Client: My nanobody is modelled over a strand and neighbouring helices of a nucleotide-binding universal stress protein, UspA family, from Desulfovibrionaceae.

The target sequence is: MKILMALDPFGDSKKVLDEAVRQAKSLNAMLTILAVAETFRDTEHDYAGLSGANEALFTQVRRKADAVKLEAIKHGVPPTVIVEAGPSPAQNILDWAEEEDADLIVMGHREKKGLDRFLLGSVTAKVIAHAQCSVFVVR

The starting nanobody is: QVQLQESGGGLVQPGGSLRLSCAASGSISRFRQTGWYRQPPGKQREWVATIFRDGLKFYADSVKGRFAISRDNAKNTVYLQMNDLKPEDTAVYYCNAHLGSTESWGQGTQVTVSS

Backbone model:
């Protein structure tokens, strides 16, 4: 049994982590935590400056993922933690879930910058629309 | 299971260069990412560089511009070219790889930069 937790690197991860841990314990499942640094492709307008921003973002996302790993260990569920980069975090999540035969995706309801409590974040909406497995959306 | 073995460590003067190799027992084209970490004396292991399956590369701020990660799929080997080495680069260097949800680590190779 494989559970994929999609970590929002800029949001409050506590509720999503608590649920992912609860599901992993209940199902006696392996937990993978995936965090994605949303990056931009190089263009003629975006030389060293944008590349530096992508690397700073990746480093920041890695630090957040490592902190969440420590929290999961404290709750008795040692996860595998993966940090990736790409222009579409939803695609990274979907690709990982398909390639690894994930049985369940656990993720948040909205992005940190969400507008309305009724709107799904764009990443979450895309994952729900295209996932081949069950998606547990944590509110 | 994939086995990883680092080599190429040693003693070098400040400003010198070393090339580390990480040989894999299986096809590295299957890895979603491979990378290098290092553990300085008395400190925690820290991330150094990552190369993804699509060739995208990321570096820690402390090594950016001095280190270069690369791979050779035909030789099942990942490299870390380390230039302009400084005493603070002294550490045991580990390669790691992610094959699915499984994380594999090498045994490490010592790099010492002496003033």
């Amino acid at each position: 049994m494989k559970i994929l937790m999609a970590l929002d690197p800029f949001g409050d991860s506590k509720k999503v982590l608590d649920e992912a841990v609860r599901q992993a314990k209940s199902l006696n499942a392996m937990l993978t935590i995936l965090a994605v640094a949303e990056t931009f492709r190089d263009t003629e307008h975006d030389y060293a400056g944008l590349s530096g921003a992508n690397e700073a973002l990746f480093t920041q996302v890695r630090r957040k993922a490592d902190a969440v790993k420590l929290e999961a260990i404290k709750h008795g569920v040692p996860p595998t933690v993966i940090v990736e980069a790409g222009p579409s975090p939803a695609q990274n999540i979907l690709d990982w879930a398909e390639e690894e035969d994930a049985d369940l995706i656990v993720m948040g309801h909205r992005e940190k910058k969400g507008l309305d409590r009724f709107l799904l974040g764009s990443v979450t909406a895309k994952v729900i629309a295209h996932a081949q497995c069950s998606v547990f959306v944590v509110r | 299971q994939v086995q990883l073995q680092e080599s190429g460590g040693g003693l070098v003067q400040p400003g010198g260069s070393l090339r580390l190799s990480c040989a894999a027992s299986g096809s590295i084209s299957r890895f979603r990412q491979t990378g290098w970490y290092r553990q300085p004396p008395g400190k925690q292991r820290e991330w150094v560089a990552t190369i993804f399956r699509d060739g995208l590369k990321f570096y820690a701020d402390s090594v950016k511009g001095r280190f270069a990660i690369s791979r050779d799929n035909a030789k099942n080997t990942v490299y870390l070219q380390m230039n302009d080495l400084k005493p603070e680069d002294t550490a045991v260097y580990y390669c790691n790889a992610h094959l699915g949800s499984t994380e594999s680590w090498g045994q490490g190779t010592q790099v010492t930069v002496s003033s």

What is that surface like?

Consultant: It mixes aromatic and aliphatic side chains with charged ones, notably glutamates. All structures and outcomes here come from prediction, and none from binding measurements. Numbering is sequential along each chain, not an antibody scheme, and each mutant is built on and compared with the best design so far.

Client: What happens with binder L56→Y in CDR2 and S101→L in CDR3?

Consultant: Predicted affinity falls sharply. L56 has no stable contact, while the S101 backbone hydrogen-bonds to target E100. The mutant cannot be placed reliably, so its contacts are unknown and neither substitution can be singled out. The starting design stays.

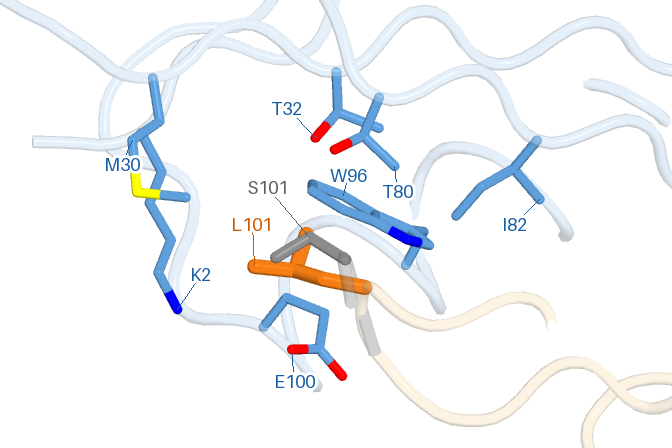
S101→L near target T80, W96 and E100, with the old side chain gray, the new one orange and target residues blue. These views use one predicted model apiece and draw its polar contacts as dashes; some don't hold up in repeat predictions, and the text doesn't count them.

Client: And F58→Y in CDR2 with S101→A?

Consultant: The calculation favors this pair, and both carry forward. Binder Y58 keeps the phenylalanine's packing against target E55, F58 and A85, though not N54. A101 retains the backbone hydrogen bond to target E100 and now also rests against it. Keeping a ring at 58 and a small residue at 101 may preserve the fit, but the credit cannot be divided.

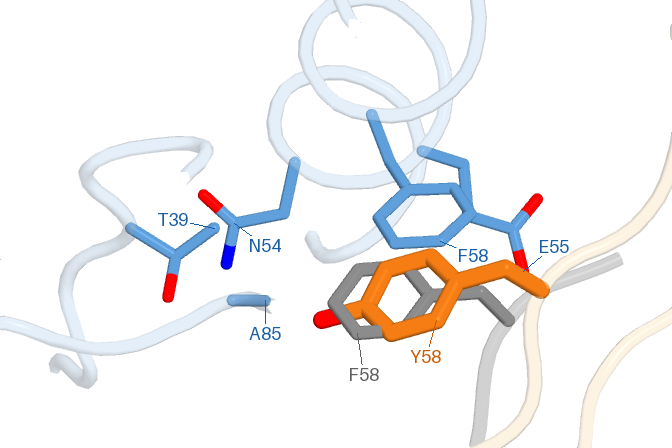
Binder F58→Y beside target N54, E55, F58 and A85.

Client: How about F52→D and R53→V, both in CDR2?

Consultant: Predicted affinity is far lower, and both are dropped. Binder F52 lies against target F58 and E84, and R53 grazes target E99. No dependable binding mode emerges afterwards. Trading a ring for a carboxylate and removing a positive charge plausibly suits this acidic patch poorly.

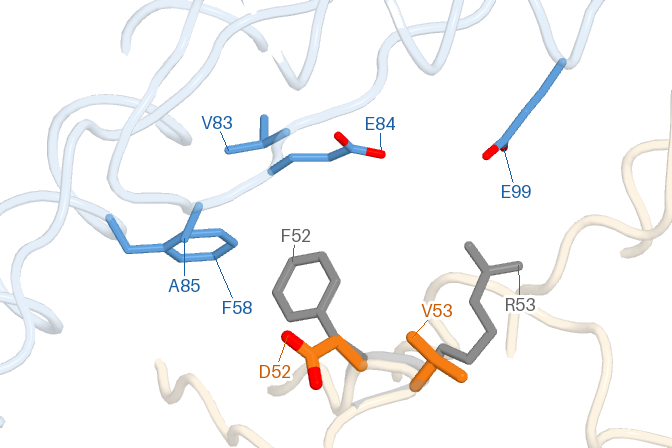
F52→D and R53→V laid onto the earlier pose, near target F58, E84 and E99.

Client: What about F52→L with K57→I in the same loop?

Consultant: This is predicted to be advantageous, and it becomes the best design so far. Leucine keeps the hydrophobic contact with target F58 and meets A85 instead of E84, perhaps a better partner for a nonpolar side chain. K57 only brushes target E55, and I57 has no lasting contact. Binder R32 also gains packing against target I82. Either substitution could be responsible.

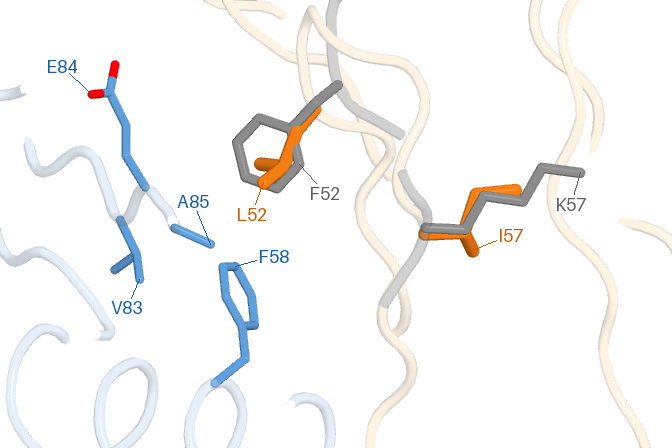
F52→L and K57→I, with target F58, V83, E84 and A85.

Client: What do Q33→F in CDR1 and Y58→T do?

Consultant: The calculation strongly disfavors them, so neither stays. Binder Q33 rests on target I82 and hydrogen-bonds to the V83 backbone, a bond a phenylalanine side chain cannot make. Threonine lacks the ring that Y58 lays against target E55, F58 and A85. Either loss might matter, but the mutant's placement is too uncertain to tell.

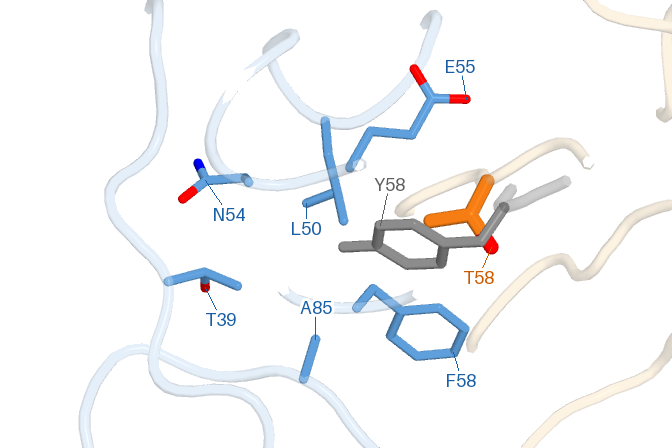
Binder Y58→T near target E55, F58 and A85.

Client: And L52→D with Y59→D in CDR2?

Consultant: Predicted affinity drops steeply, and the pair is discarded. D52 loses the leucine's packing against target F58 and A85. The backbone hydrogen bond from binder Y59 to target E55 gives way to a faint contact with T59, and binder R32 leaves target I82. Added negative charge probably suits this region badly, though neither aspartate is tested alone.

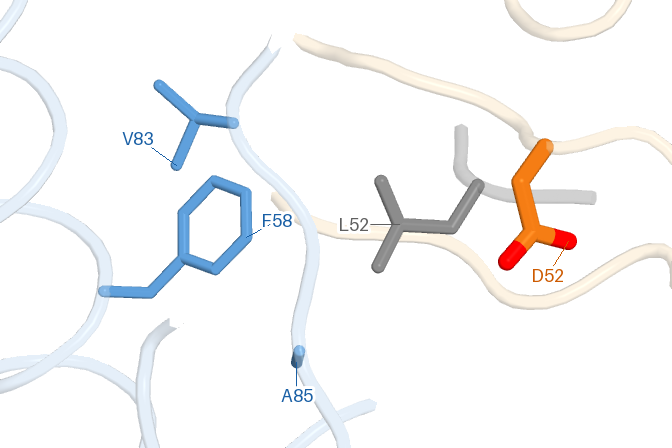
L52→D beside target F58, V83 and A85.

Client: What about H98→I in CDR3?

Consultant: Predicted affinity rises, and I98 joins the best design so far. Histidine packs against target I82, whereas isoleucine covers both T80 and I82. A branched hydrophobic side chain seems to match this strand better. The gain comes even though binder L52 loses target A85 and the A101 backbone loses its hydrogen bond to target E100.

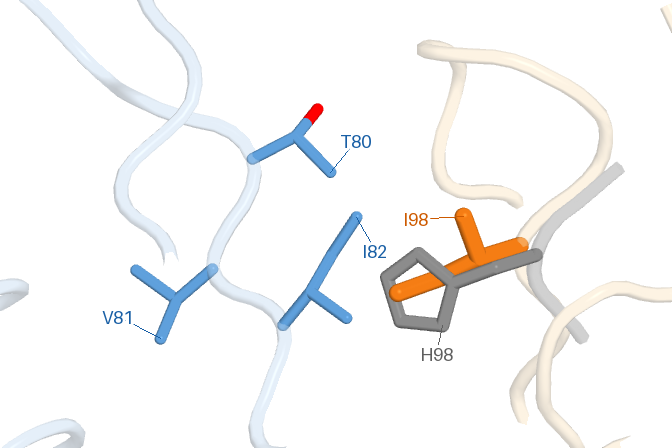
H98→I beside target T80, V81 and I82.

Client: How does T34→V in CDR1 fare?

Consultant: It is predicted to be tolerated, with no real gain, so T34 stays. Neither side chain has a steady hold on the target, which may be why exchanging a hydroxyl for a methyl matters little.

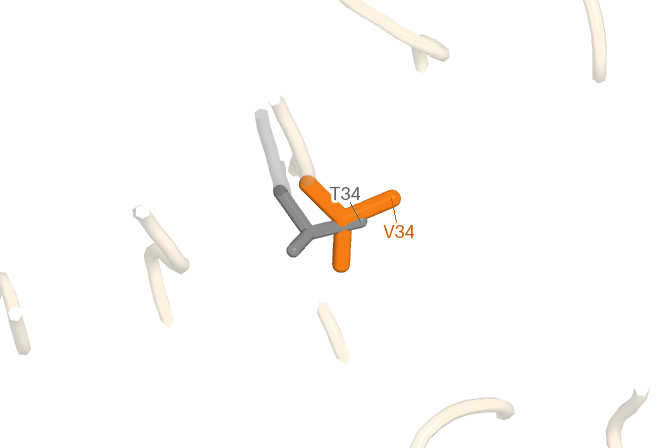
T34→V, with no target residue close enough to draw.

Client: And I28→V with R30→S, also in CDR1?

Consultant: Predicted affinity is about the same, and neither is adopted. These binder positions make no persistent target contact before or after, so shortening them and removing a charge apparently costs the interface nothing.

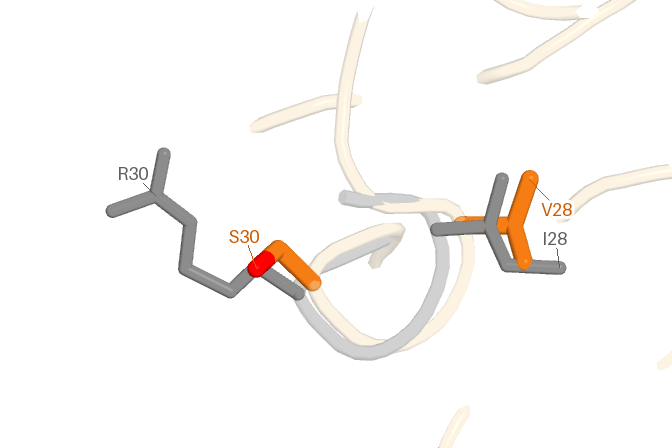
I28→V and R30→S, with no target residue near enough to show.

Client: What happens with Y58→L?

Consultant: It is predicted to be damaging, so tyrosine stays. Binder L58 meets target T39 instead of E55, F58 and A85, and the nanobody shifts. Binder Q33 gains target E84 and a hydrogen bond to the A85 backbone. Framework W47 gains target E55 but loses T59 and R62, and binder R32 loses target I82. I infer that a flat ring holds the arrangement in a way leucine cannot.

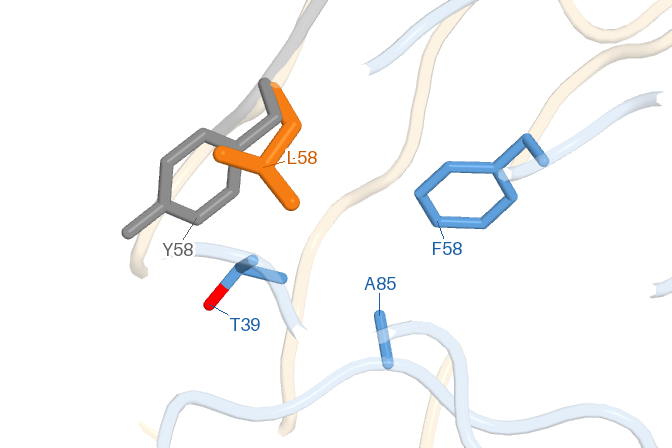
Y58→L with the old binder laid onto the new pose, near target T39, F58 and A85.

Client: And T102→D in CDR3?

Consultant: Predicted affinity hardly moves, so T102 remains. Threonine skims target M30 and T80, and aspartate skims only M30. This position seems too peripheral for the charge to matter.

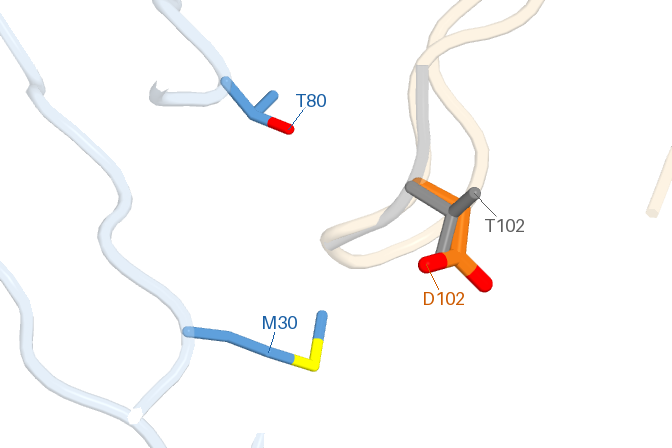
T102→D near target M30 and T80.

Client: What about I98→R with G100→L in that loop?

Consultant: The pair is predicted to be very damaging and is set aside. Binder I98 sits against target T80 and I82, while G100 lightly touches target W96 and E100. The mutant has no trustworthy placement. Arginine may suit the hydrophobic site poorly, or leucine may crowd the loop and restrict its backbone.

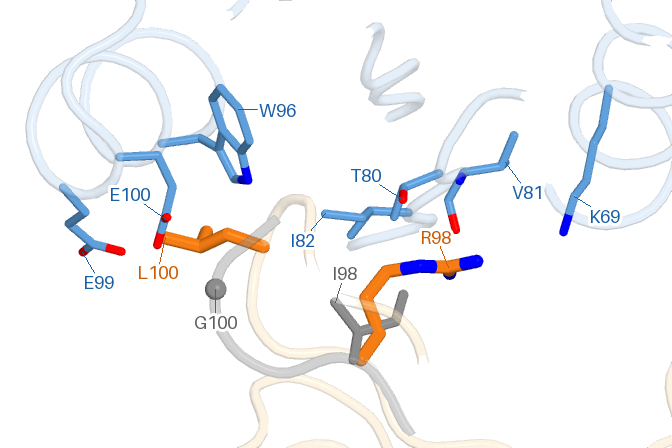
I98→R and G100→L laid onto the earlier pose, near target T80, I82, W96 and E100.

Client: How does Y58→I do?

Consultant: Predicted affinity is lower, and Y58 is retained. Like leucine, isoleucine trades target E55, F58 and A85 for T39 as the nanobody moves. Binder Q33 again gains target E84 and the A85 backbone, while binder R32 loses I82 and W47 loses T59 and R62. Binder E46 also approaches target E55, a like charge. Hydrophobicity alone appears insufficient at 58.

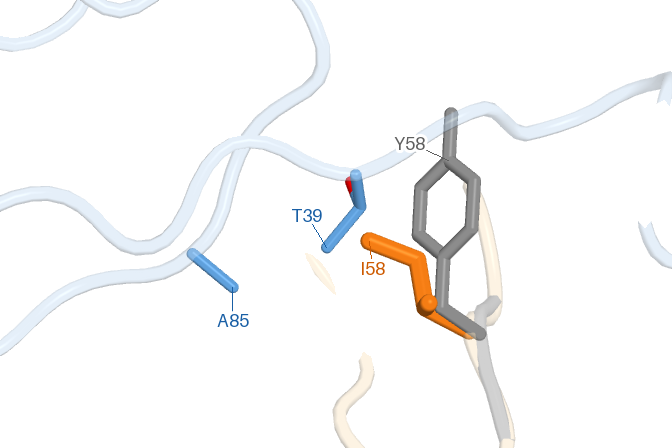
Y58→I with the old binder laid onto the new pose, near target T39 and A85.

Client: And L52→F with A101→R?

Consultant: The calculation heavily disfavors this mutant, so neither is kept. F52 adds target V83 and E84 to the leucine's contact with F58. Binder A101 rests on target W96, its backbone hydrogen-bonded to T80. R101 keeps both, adds a backbone bond to E100 and packs against M30 and K2, but K2 shares its positive charge.

Binder K64 gains packing on target E55, yet R32 loses I82, Q33 loses its V83 hydrogen bond, and R53 loses a salt bridge to E99. Since earlier designs accommodate F52, I suspect the arginine, without proof.

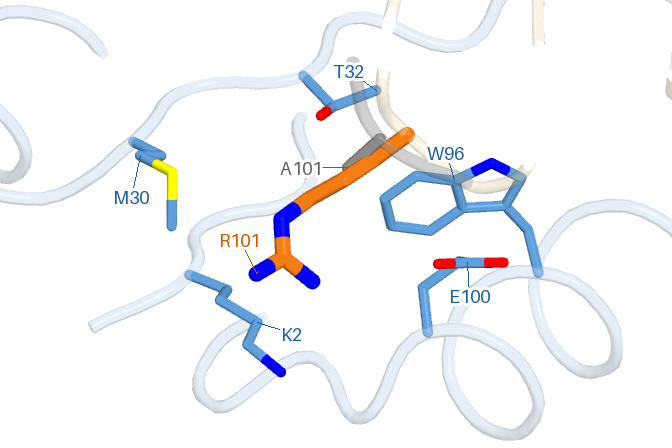
A101→R among target K2, M30, W96 and E100.

Client: What do Q33→K and Y58→A give?

Consultant: Predicted affinity is much lower, and both are left behind. They replace the binder glutamine that hydrogen-bonds to the target V83 backbone and the ring lying against target E55, F58 and A85. With no credible model of the mutant complex, their effects cannot be separated.

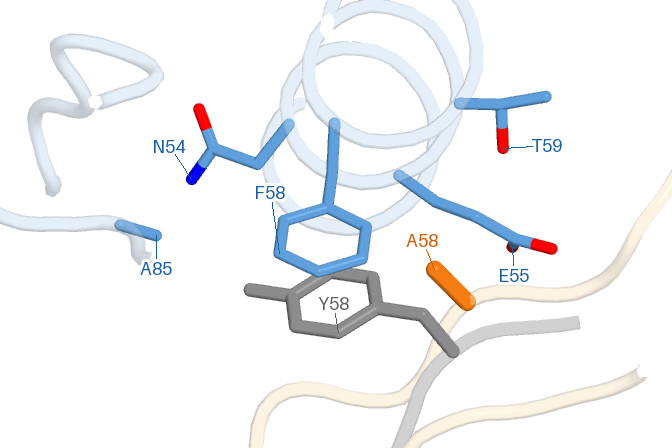
Binder Y58→A near target E55, F58 and A85.

Client: And R30→S with T34→V?

Consultant: Predicted affinity is essentially unchanged, so the best design so far stands. Neither binder position engages the target consistently in either form, in keeping with the earlier mutants carrying these substitutions.

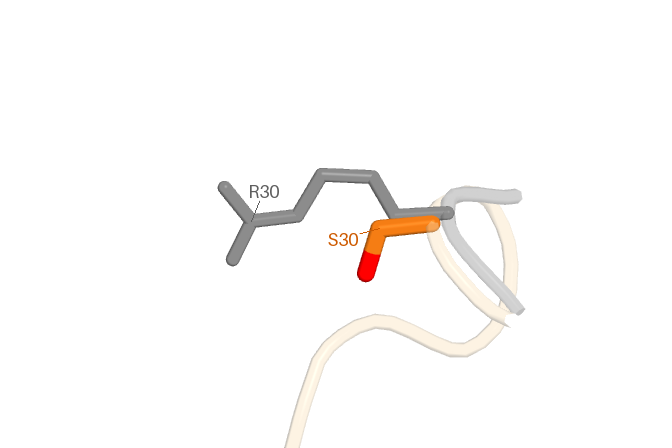
R30→S, with no target residue within drawing range.

Client: Which design is best overall?

Consultant: The one with F52→L, K57→I, F58→Y, H98→I and S101→A. Its predicted affinity is far higher than at the start, and its interface is modelled with confidence.

Its sequence is: QVQLQESGGGLVQPGGSLRLSCAASGSISRFRQTGWYRQPPGKQREWVATILRDGLIYYADSVKGRFAISRDNAKNTVYLQMNDLKPEDTAVYYCNAILGATESWGQGTQVTVSS

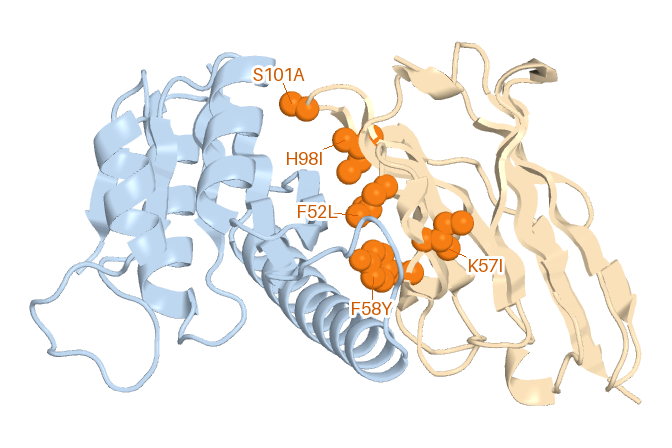
The final complex, with the target pale blue, the binder pale orange and side chains that differ from the start as orange spheres.

Client: So what does this target want from a binder?

Consultant: The predictions favor an aromatic ring at binder 58 against target E55, F58 and A85, a hydrophobic residue at 52 against target F58, and isoleucine at 98 over target T80 and I82. Small residues appear to suit 100 and 101, and glutamine at 33 hydrogen-bonds to the target V83 backbone, though that evidence comes from paired substitutions.

Around these, binder R32 packs on target I82 and W96 and forms salt bridges with E84, E99 and E100. Binder R53, K64 and E103 pair with target E99, E55 and K69, respectively. In the framework, W47 covers target F58, T59 and R62, and Y37 hydrogen-bonds to R62. None of these is varied alone.

The calculation disfavors leucine or isoleucine at binder 58. It also disfavors the paired mutants that put aspartate at 52, replace Q33, shrink 58, or add bulk at 100 or 101. The substitutions tried at 28, 30, 34 and 102 are predicted to be tolerated but offer no clear gain.